Scientist: The target is the tRNA threonylcarbamoyladenosine biosynthesis protein TsaE from Synechococcales: MFDQISVPRTIQGNSNESSWILNNHDATIQFGECLVKALSNTQILLLDGPLGAGKTSLVKGLGIGLCISEPITSPTFALAHHYLMGERALIHLDLYRLGNPIAANELFFQEEEIANNLNGLMVIEWPSRLKIEINDACKMQIQYLPNGGRKIQLLSFKKDDNRLCTSE

The starting design is a 67-residue minibinder: MGLVIETRGEALAVVERARRRLAKALRRSRVRPKEDPRVRRSRQTFRLLRDEFAPFELDVDWDPLDQ

Folding the sequences together gives this model.
């Protein structure tokens, strides 16, 4: 992923430091839009961060980058939303309400099967609800900054199946 | 999703779905099964289910890759 996230000059940060500063809501959306190209070989994106940090705003940016015309809304109550009409299907999960790990895992596998059949991008909010290891994902964390902005960090990424990334 | 498992039949249905997912992951694996992330996470589910469904005393194979 990794040196491929090209952001506008208004977003401070870079791929070498694996972190970016998002000064406002629009910057979060712009970052999501820029992120799409870097995710072309990624099937699962994990978004970690506290309530209100901007996880759904990032997903709205993904939707723009994928040319999805439908409004993207939080799936906290519905658990999953499917956006099938863009350049790539987007499967958006929010596990916040699933405290039972059997329930969280069942939803994950159900939606993973749908995403796999569509060669879609599955994006998951509150991934810590899962009691399974997902080590083939891109993982990003959004944090509050003291001055009202946000910091987003890349914590891990999916390795290419053709072994372009040596085992380290 | 409020998954509530109260009967042996409900527990067996969850295990059977997990078994089918593992079988599918094995068929799709492009690497050795133990190294495939989809196989690995499908296998991890059986440990969780064994622990959670212990009171039902299910007669199932809890380690499907041990064949």
């Amino acid at each position: 992923m990794f040196d491929q996230i090209s952001v506008p000059r208004t977003i401070q940060g870079n791929s070498n430091e694996s972190s970016w500063i998002l000064n406002n809501h629009d910057a979060t959306i712009q970052f999501g839009e820029c992120l799409v190209k870097a995710l072309s070989n990624t099937q699962i994106l994990l978004l970690d961060g506290p309530l209100g940090a901007g996880k759904t705003s990032l997903v709205k940016g993904l939707g723009i980058g994928l040319c999805i015309s439908e409004p993207i809304t939080s799936p906290t109550f519905a658990l999953a939303h499917h956006y099938l009409m863009g350049e790539r299907a987007l499967i958006h999960l929010d596990l916040y309400r699933l405290g039972n790990p059997i329930a969280a895992n069942e939803l994950f596998f159900q939606e993973e099967e749908i995403a796999n059949n569509l060669n879609g991008l599955m994006v998951i909010e509150w991934p810590s609800r899962l009691k399974i290891e997902i080590n083939d994902a891109c993982k990003m964390q959004i944090q509050y900054l003291p001055n009202g902005g946000r910091k987003i960090q890349l914590l891990s990424f999916k390795k290419d199946d053709n072994r372009l990334c040596t085992s380290e | 999703m409020g998954l509530v498992i109260e009967t042996r039949g409900e527990a067996l249905a969850v295990v059977e779905r997990a078994r089918r997912r593992l079988a599918k992951a094995l068929r799709r694996s492009r690497v050795r099964p133990k190294e495939d992330p989809r196989v690995r996470r499908s296998r991890q589910t059986f440990r969780l289910l064994r622990d959670e469904f212990a009171p039902f005393e299910l007669d199932v194979d809890w380690d499907p890759l041990d064949q």

How does it sit?

Colleague: The binder's first helix forms salt bridges from R17, R21, K24 and R28 to target E106 or E113. On its second helix, R41 lies against target F108, F109 and I132 and pairs with target E112 and D136, while L48, L49, E52 and F53 gather around target I102. All structures and binding effects here are computed, and only experiments could confirm them.

Scientist: What about R38K+R40V? Binder R38 pairs with target E112 and hydrogen-bonds to target N116, and binder R40 pairs with target E133.

Colleague: Predicted affinity increases, so both changes are kept. K38 and V40 only graze the target, so the contacts don't explain the gain, though those salt bridges seem dispensable.

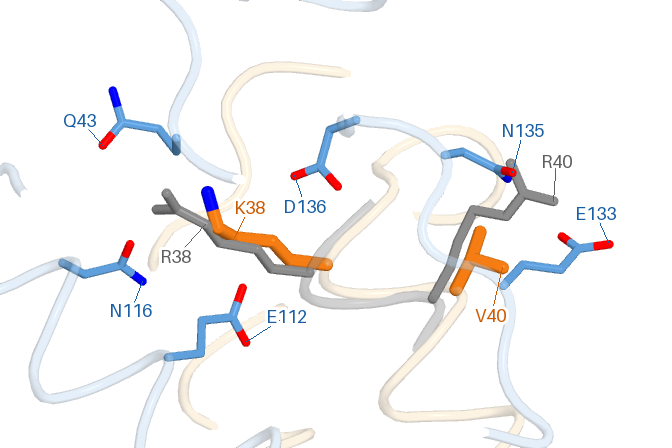
R38K+R40V near target E112, N116 and E133, with old side chains gray, new ones orange and target residues blue. Each close-up shows one of several predicted models, with close polar atoms joined by dashes; the discussion ignores those that don't recur across predictions.

Scientist: And V14L+E52I? Binder V14 skims target I102 and E106, and binder E52 rests on target P101 and I102.

Colleague: It is predicted to bind far worse than the best design so far. L14 reaches target E106, but I52 keeps only target I102, and binder L48 and F53 also lose packing. Either change may unsettle that cluster.

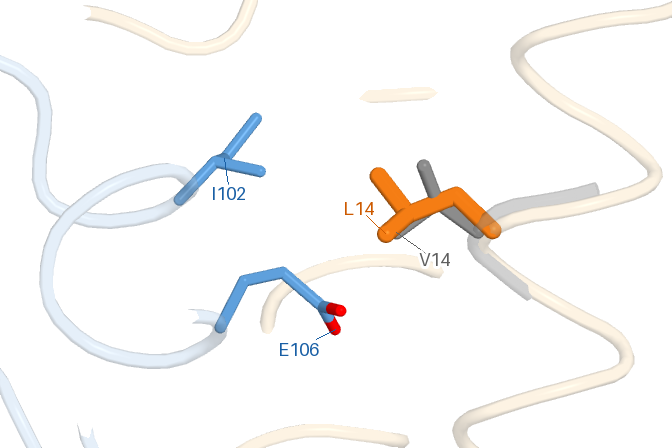
V14L beside target I102 and E106.

Scientist: How does G2P+S42H+T45A fare? In the binder, G2 has no lasting contact, S42 brushes target F109, and T45 hydrogen-bonds to target N105.

Colleague: It is a better predicted binder and becomes the best design so far. H42 and A45 both pack against target F109, while P2 stays free. Covering that aromatic ring may outweigh the lost hydrogen bond, but no change can be credited alone.

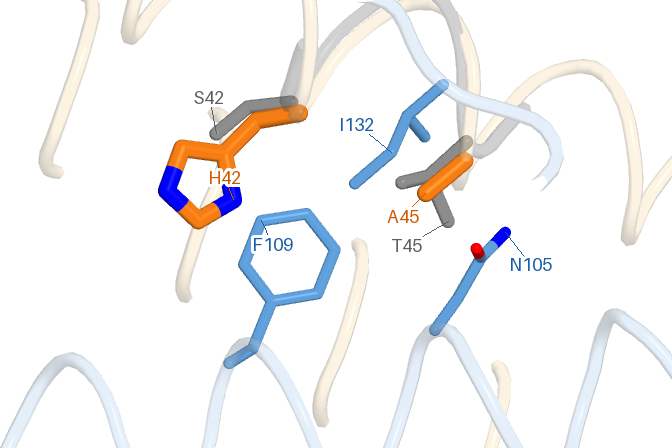
T45A and S42H near target N105, F109 and I132.

Scientist: What of L3I+H42M? Binder L3 now only grazes target N100 and A103, and binder H42 lies on target F109.

Colleague: The pair is predicted to be harmless, without any gain, and is not kept. I3 meets target L98, and M42 still covers target F109, suggesting that packing there needn't come from histidine.

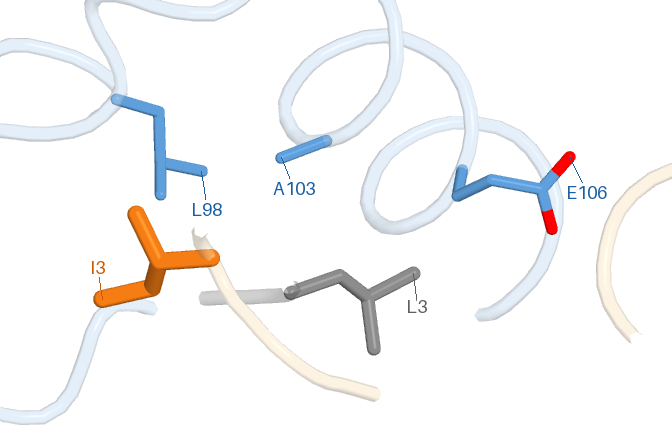
L3I among target L98, A103 and E106.

Scientist: Then M1S+R41E? Binder M1 brushes target Q110. Binder R41 packs against target F108, F109, I132 and I134 and pairs with target E112 and D136.

Colleague: Predicted affinity decreases sharply. S1 hardly meets the target. E41 keeps much of the packing but puts a negative charge beside target E112 and D136, so repulsion is the likely cause.

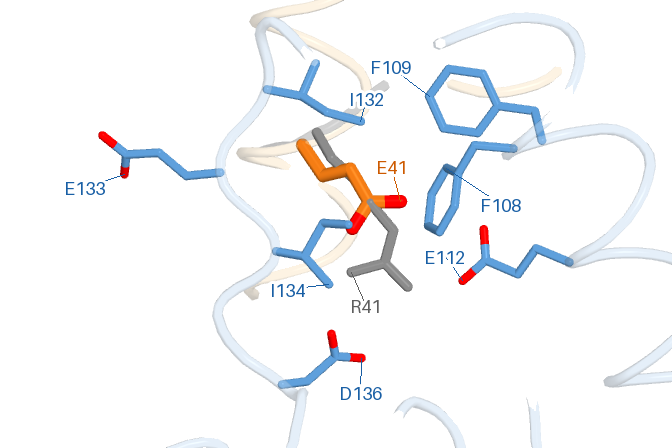
R41E near target F108, F109, E112 and D136.

Scientist: And P37M+R41K? Binder P37 rests on target D136, which binder R41 also contacts.

Colleague: This is predicted to weaken binding. M37 spreads onto target N135, K158 and N162 to L164. K41 keeps the salt bridges but loses target I134, and binder Q44 loses a hydrogen bond to target E133. Lysine may fill the site less well than arginine's broad, flat tip.

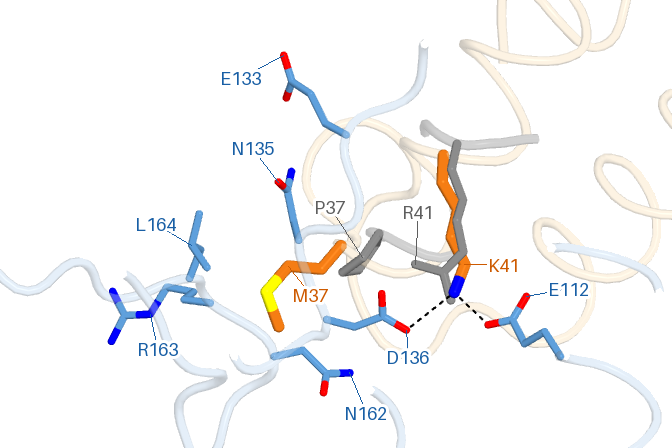
R41K and P37M near target E112, D136 and N162 to L164.

Scientist: What happens with V14P+L49M? Binder V14 sits at the fringe of target I102 and E106, and binder L49 packs against target I102.

Colleague: It is a much poorer predicted binder, with no reliable placement on the target. Proline lacks the backbone NH that a helix needs and may disrupt the first helix, though L49M could contribute.

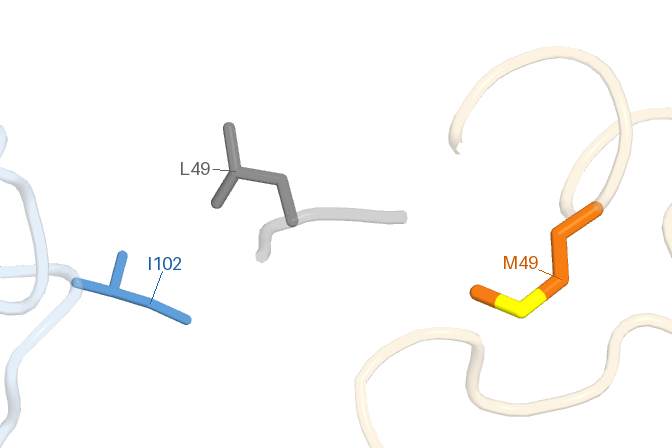
L49M by target I102, overlaid on the earlier design's pose.

Scientist: How about R21F+R41W+Q44N? Binder R21 contacts target E106 and F109, and binder R41 bridges target E112 and D136. Binder Q44 packs against target I132 and hydrogen-bonds to target E133.

Colleague: The set is predicted to be very harmful, and the binding arrangement becomes uncertain. Aromatic rings cannot replace the arginines' salt bridges, and the shorter asparagine may fall short of its partner.

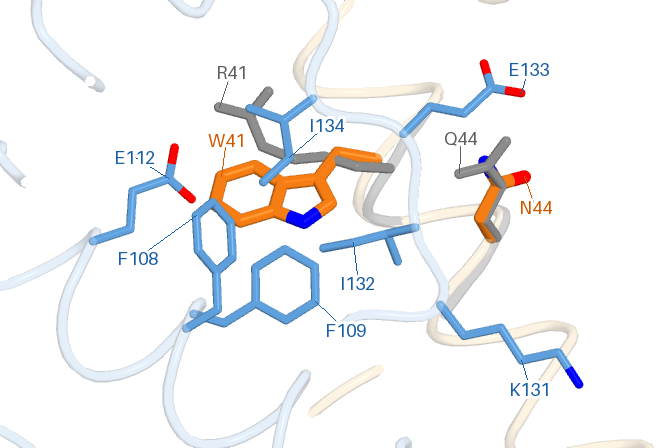
R41W and Q44N near target F109, E112 and E133, overlaid on the earlier design's pose.

Scientist: And R41K+Q44A+L49W? These binder residues contact target F108 and its neighbors, target E133, and target I102, respectively.

Colleague: Predicted affinity decreases greatly. K41 keeps its salt bridges but leaves target F108 and I132. A44 touches target I132 but has no side chain able to hydrogen-bond. W49 adds target E106, apparently too little to compensate.

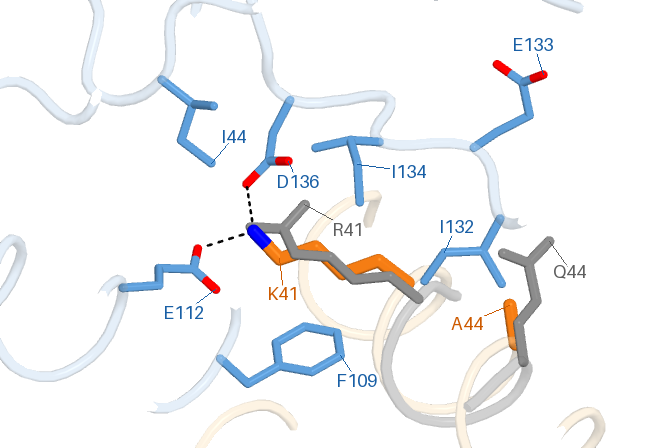
R41K and Q44A near target F109, E112, I132 and E133.

Scientist: What does A45F+E52M do? Binder A45 lies on target F109, and binder E52 on target I102.

Colleague: Predicted binding is about unchanged, so neither is kept. F45 extends to target I102 and N105, and M52 adds target P101. Binder R41, Q44 and L48 each lose some contact, which may cancel those gains.

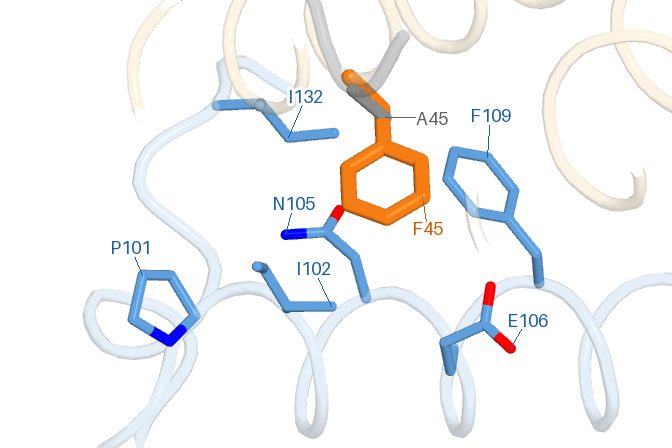
A45F among target I102, N105 and F109.

Scientist: And M1R+F53E? Binder M1 is just within reach of target Q110, and binder F53 packs against target I102.

Colleague: The design is predicted to bind much worse, and its position on the target is unclear. Replacing a ring with a charge beside nonpolar target I102 is a plausible cause, though M1R isn't ruled out.

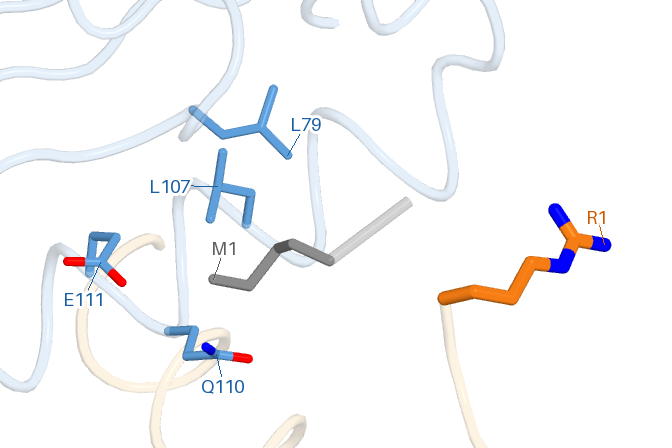
M1R near target L79, Q110 and E111, overlaid on the earlier design's pose.

Scientist: What about D36N+L48F? Binder D36 has no stable contact, and binder L48 lies against target I102 and K131.

Colleague: They are predicted to be harmless but no help, and are not kept. F48 retains that packing and adds target P101, so a larger nonpolar group seems to fit. N36 hydrogen-bonds to target C165 and T166, with no evident benefit.

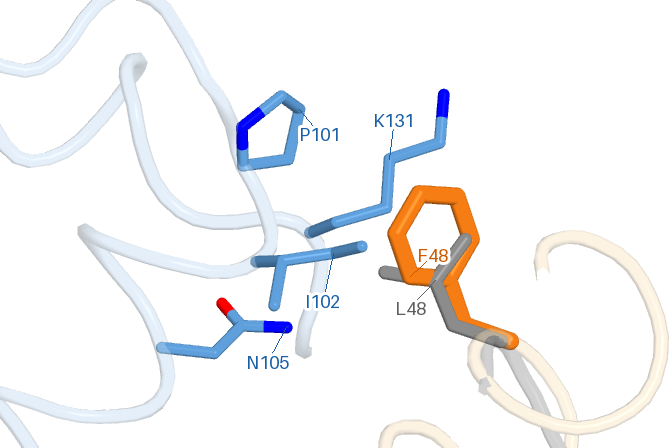
L48F by target P101, I102 and K131.

Scientist: Then E35N+V40K+L48D? Binder E35 is free, binder V40 skims target E133, and binder L48 spans target I102 and K131.

Colleague: It is a poorer predicted binder. N35 grazes target N162, and K40 finds no partner. D48 leaves target I102 and scarcely reaches target K131, suggesting this position needs nonpolar bulk more than a charge opposite the lysine.

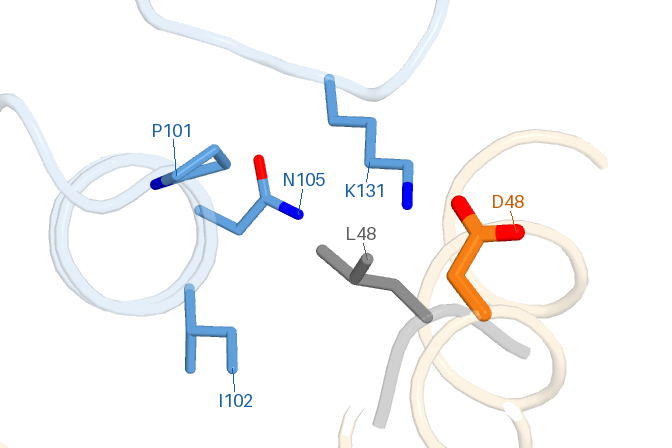
L48D near target I102 and K131.

Scientist: How does R17H+P37E do? Binder R17 pairs with target E106, and binder P37 rests on target D136.

Colleague: It is predicted to weaken binding considerably. H17, shorter and mostly uncharged, loses the salt bridge. E37 gains one with target K158 but sits against acidic target D136. Either change could be responsible.

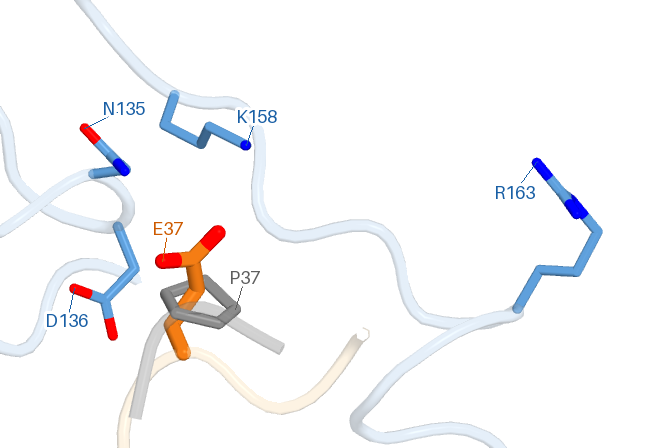
P37E near target D136 and K158.

Scientist: And V15A+D63S? Neither binder residue has a steady contact with the target.

Colleague: These are predicted to be helpful and are carried forward. Neither new residue contacts the target, though binder R21 gains a salt bridge to target E113. The effect may be indirect, perhaps through alanine's preference for helices or the removal of a negative charge facing an acidic partner.

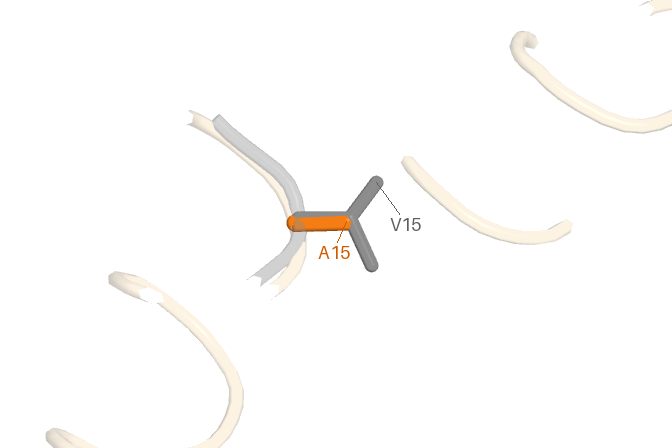
V15A, with no target residue close enough to draw.

Scientist: What of A45V+E52D? Binder A45 packs against target F109, and binder E52 against target I102.

Colleague: Predicted affinity decreases steeply from the new best design so far. V45 adds target N105, but the shorter D52 loses contact, as does binder L48 with target I102 and K131. Binder R21 also gives up target E113.

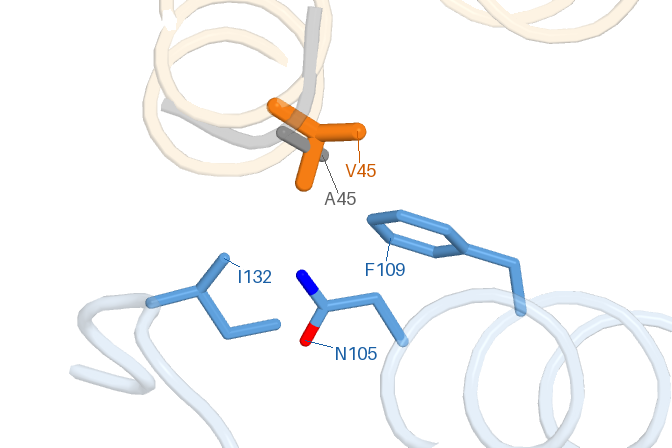
A45V near target N105, F109 and I132.

Scientist: And P37S+A45V? Binder P37 now touches target N135 and D136, and binder A45 sits on target F109.

Colleague: This too is predicted to bind far worse. S37 keeps only target D136, V45 adds target N105, and binder L48 again leaves target I102. The shared A45V is suspect. Since phenylalanine was tolerated there, the trouble may be valine's branching next to the helix backbone rather than its size.

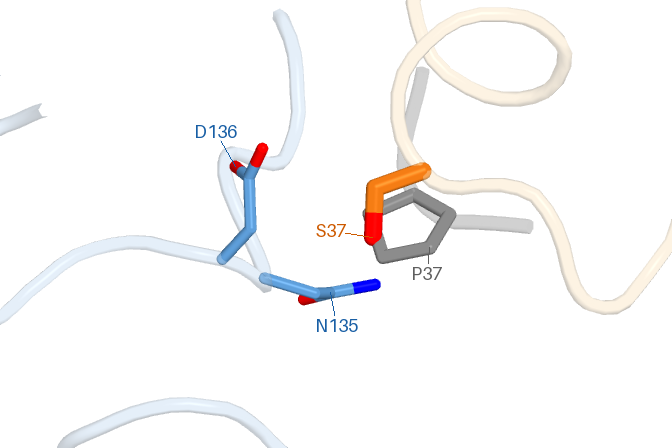
P37S beside target N135 and D136.

Scientist: How about R21K+R41L+H42F? All of these binder residues touch target F109. Binder R21 also pairs with target E106 and E113, and binder R41 with target E112 and D136.

Colleague: They are predicted to be very harmful, and no dependable pose emerges. Leucine cannot form salt bridges, a likely cost, although the changes can't be separated.

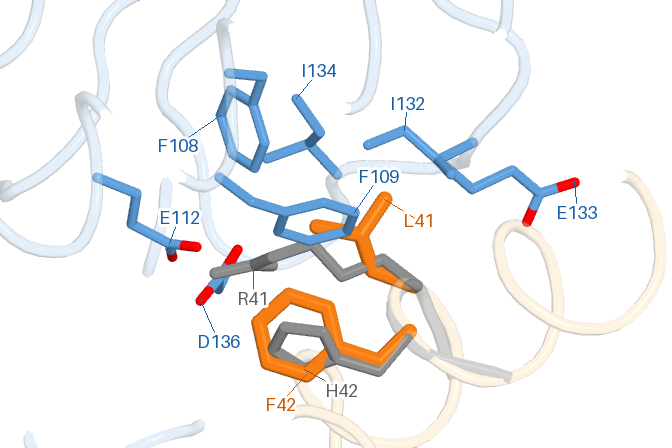
R41L and H42F near target F109, E112 and D136, overlaid on the earlier design's pose.

Scientist: Which design is best overall?

Colleague: The one with G2P+V15A+R38K+R40V+S42H+T45A+D63S. It is predicted to bind far better than the start, with a confidently modelled interface. Its sequence is: MPLVIETRGEALAVAERARRRLAKALRRSRVRPKEDPKVVRHRQAFRLLRDEFAPFELDVDWSPLDQ

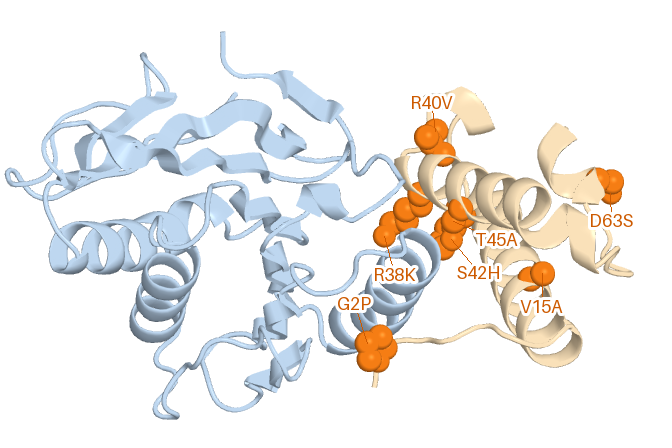
The final complex, with the target pale blue, the binder pale orange and side chains that differ from the start as orange spheres.

Scientist: So what does this target want from a binder?

Colleague: The predictions favor positive side chains facing its acidic residues: binder R17 and R21 toward target E106 and E113, and binder R41 toward target E112 and D136, where it also covers target F108 and F109. Every design replacing R41 is predicted to bind worse, though each carries other changes.

They favor binder Q44 hydrogen-bonding to target E133, binder P37 against target D136, and binder H42 and A45 packing on target F109. Around target I102, they favor nonpolar side chains at binder 48, 49 and 53 and a long one at 52.

They argue against acids at binder 41, 48 or 53, valine at 45, and proline within the first helix. Extra contacts at the edges do not reliably improve predicted binding.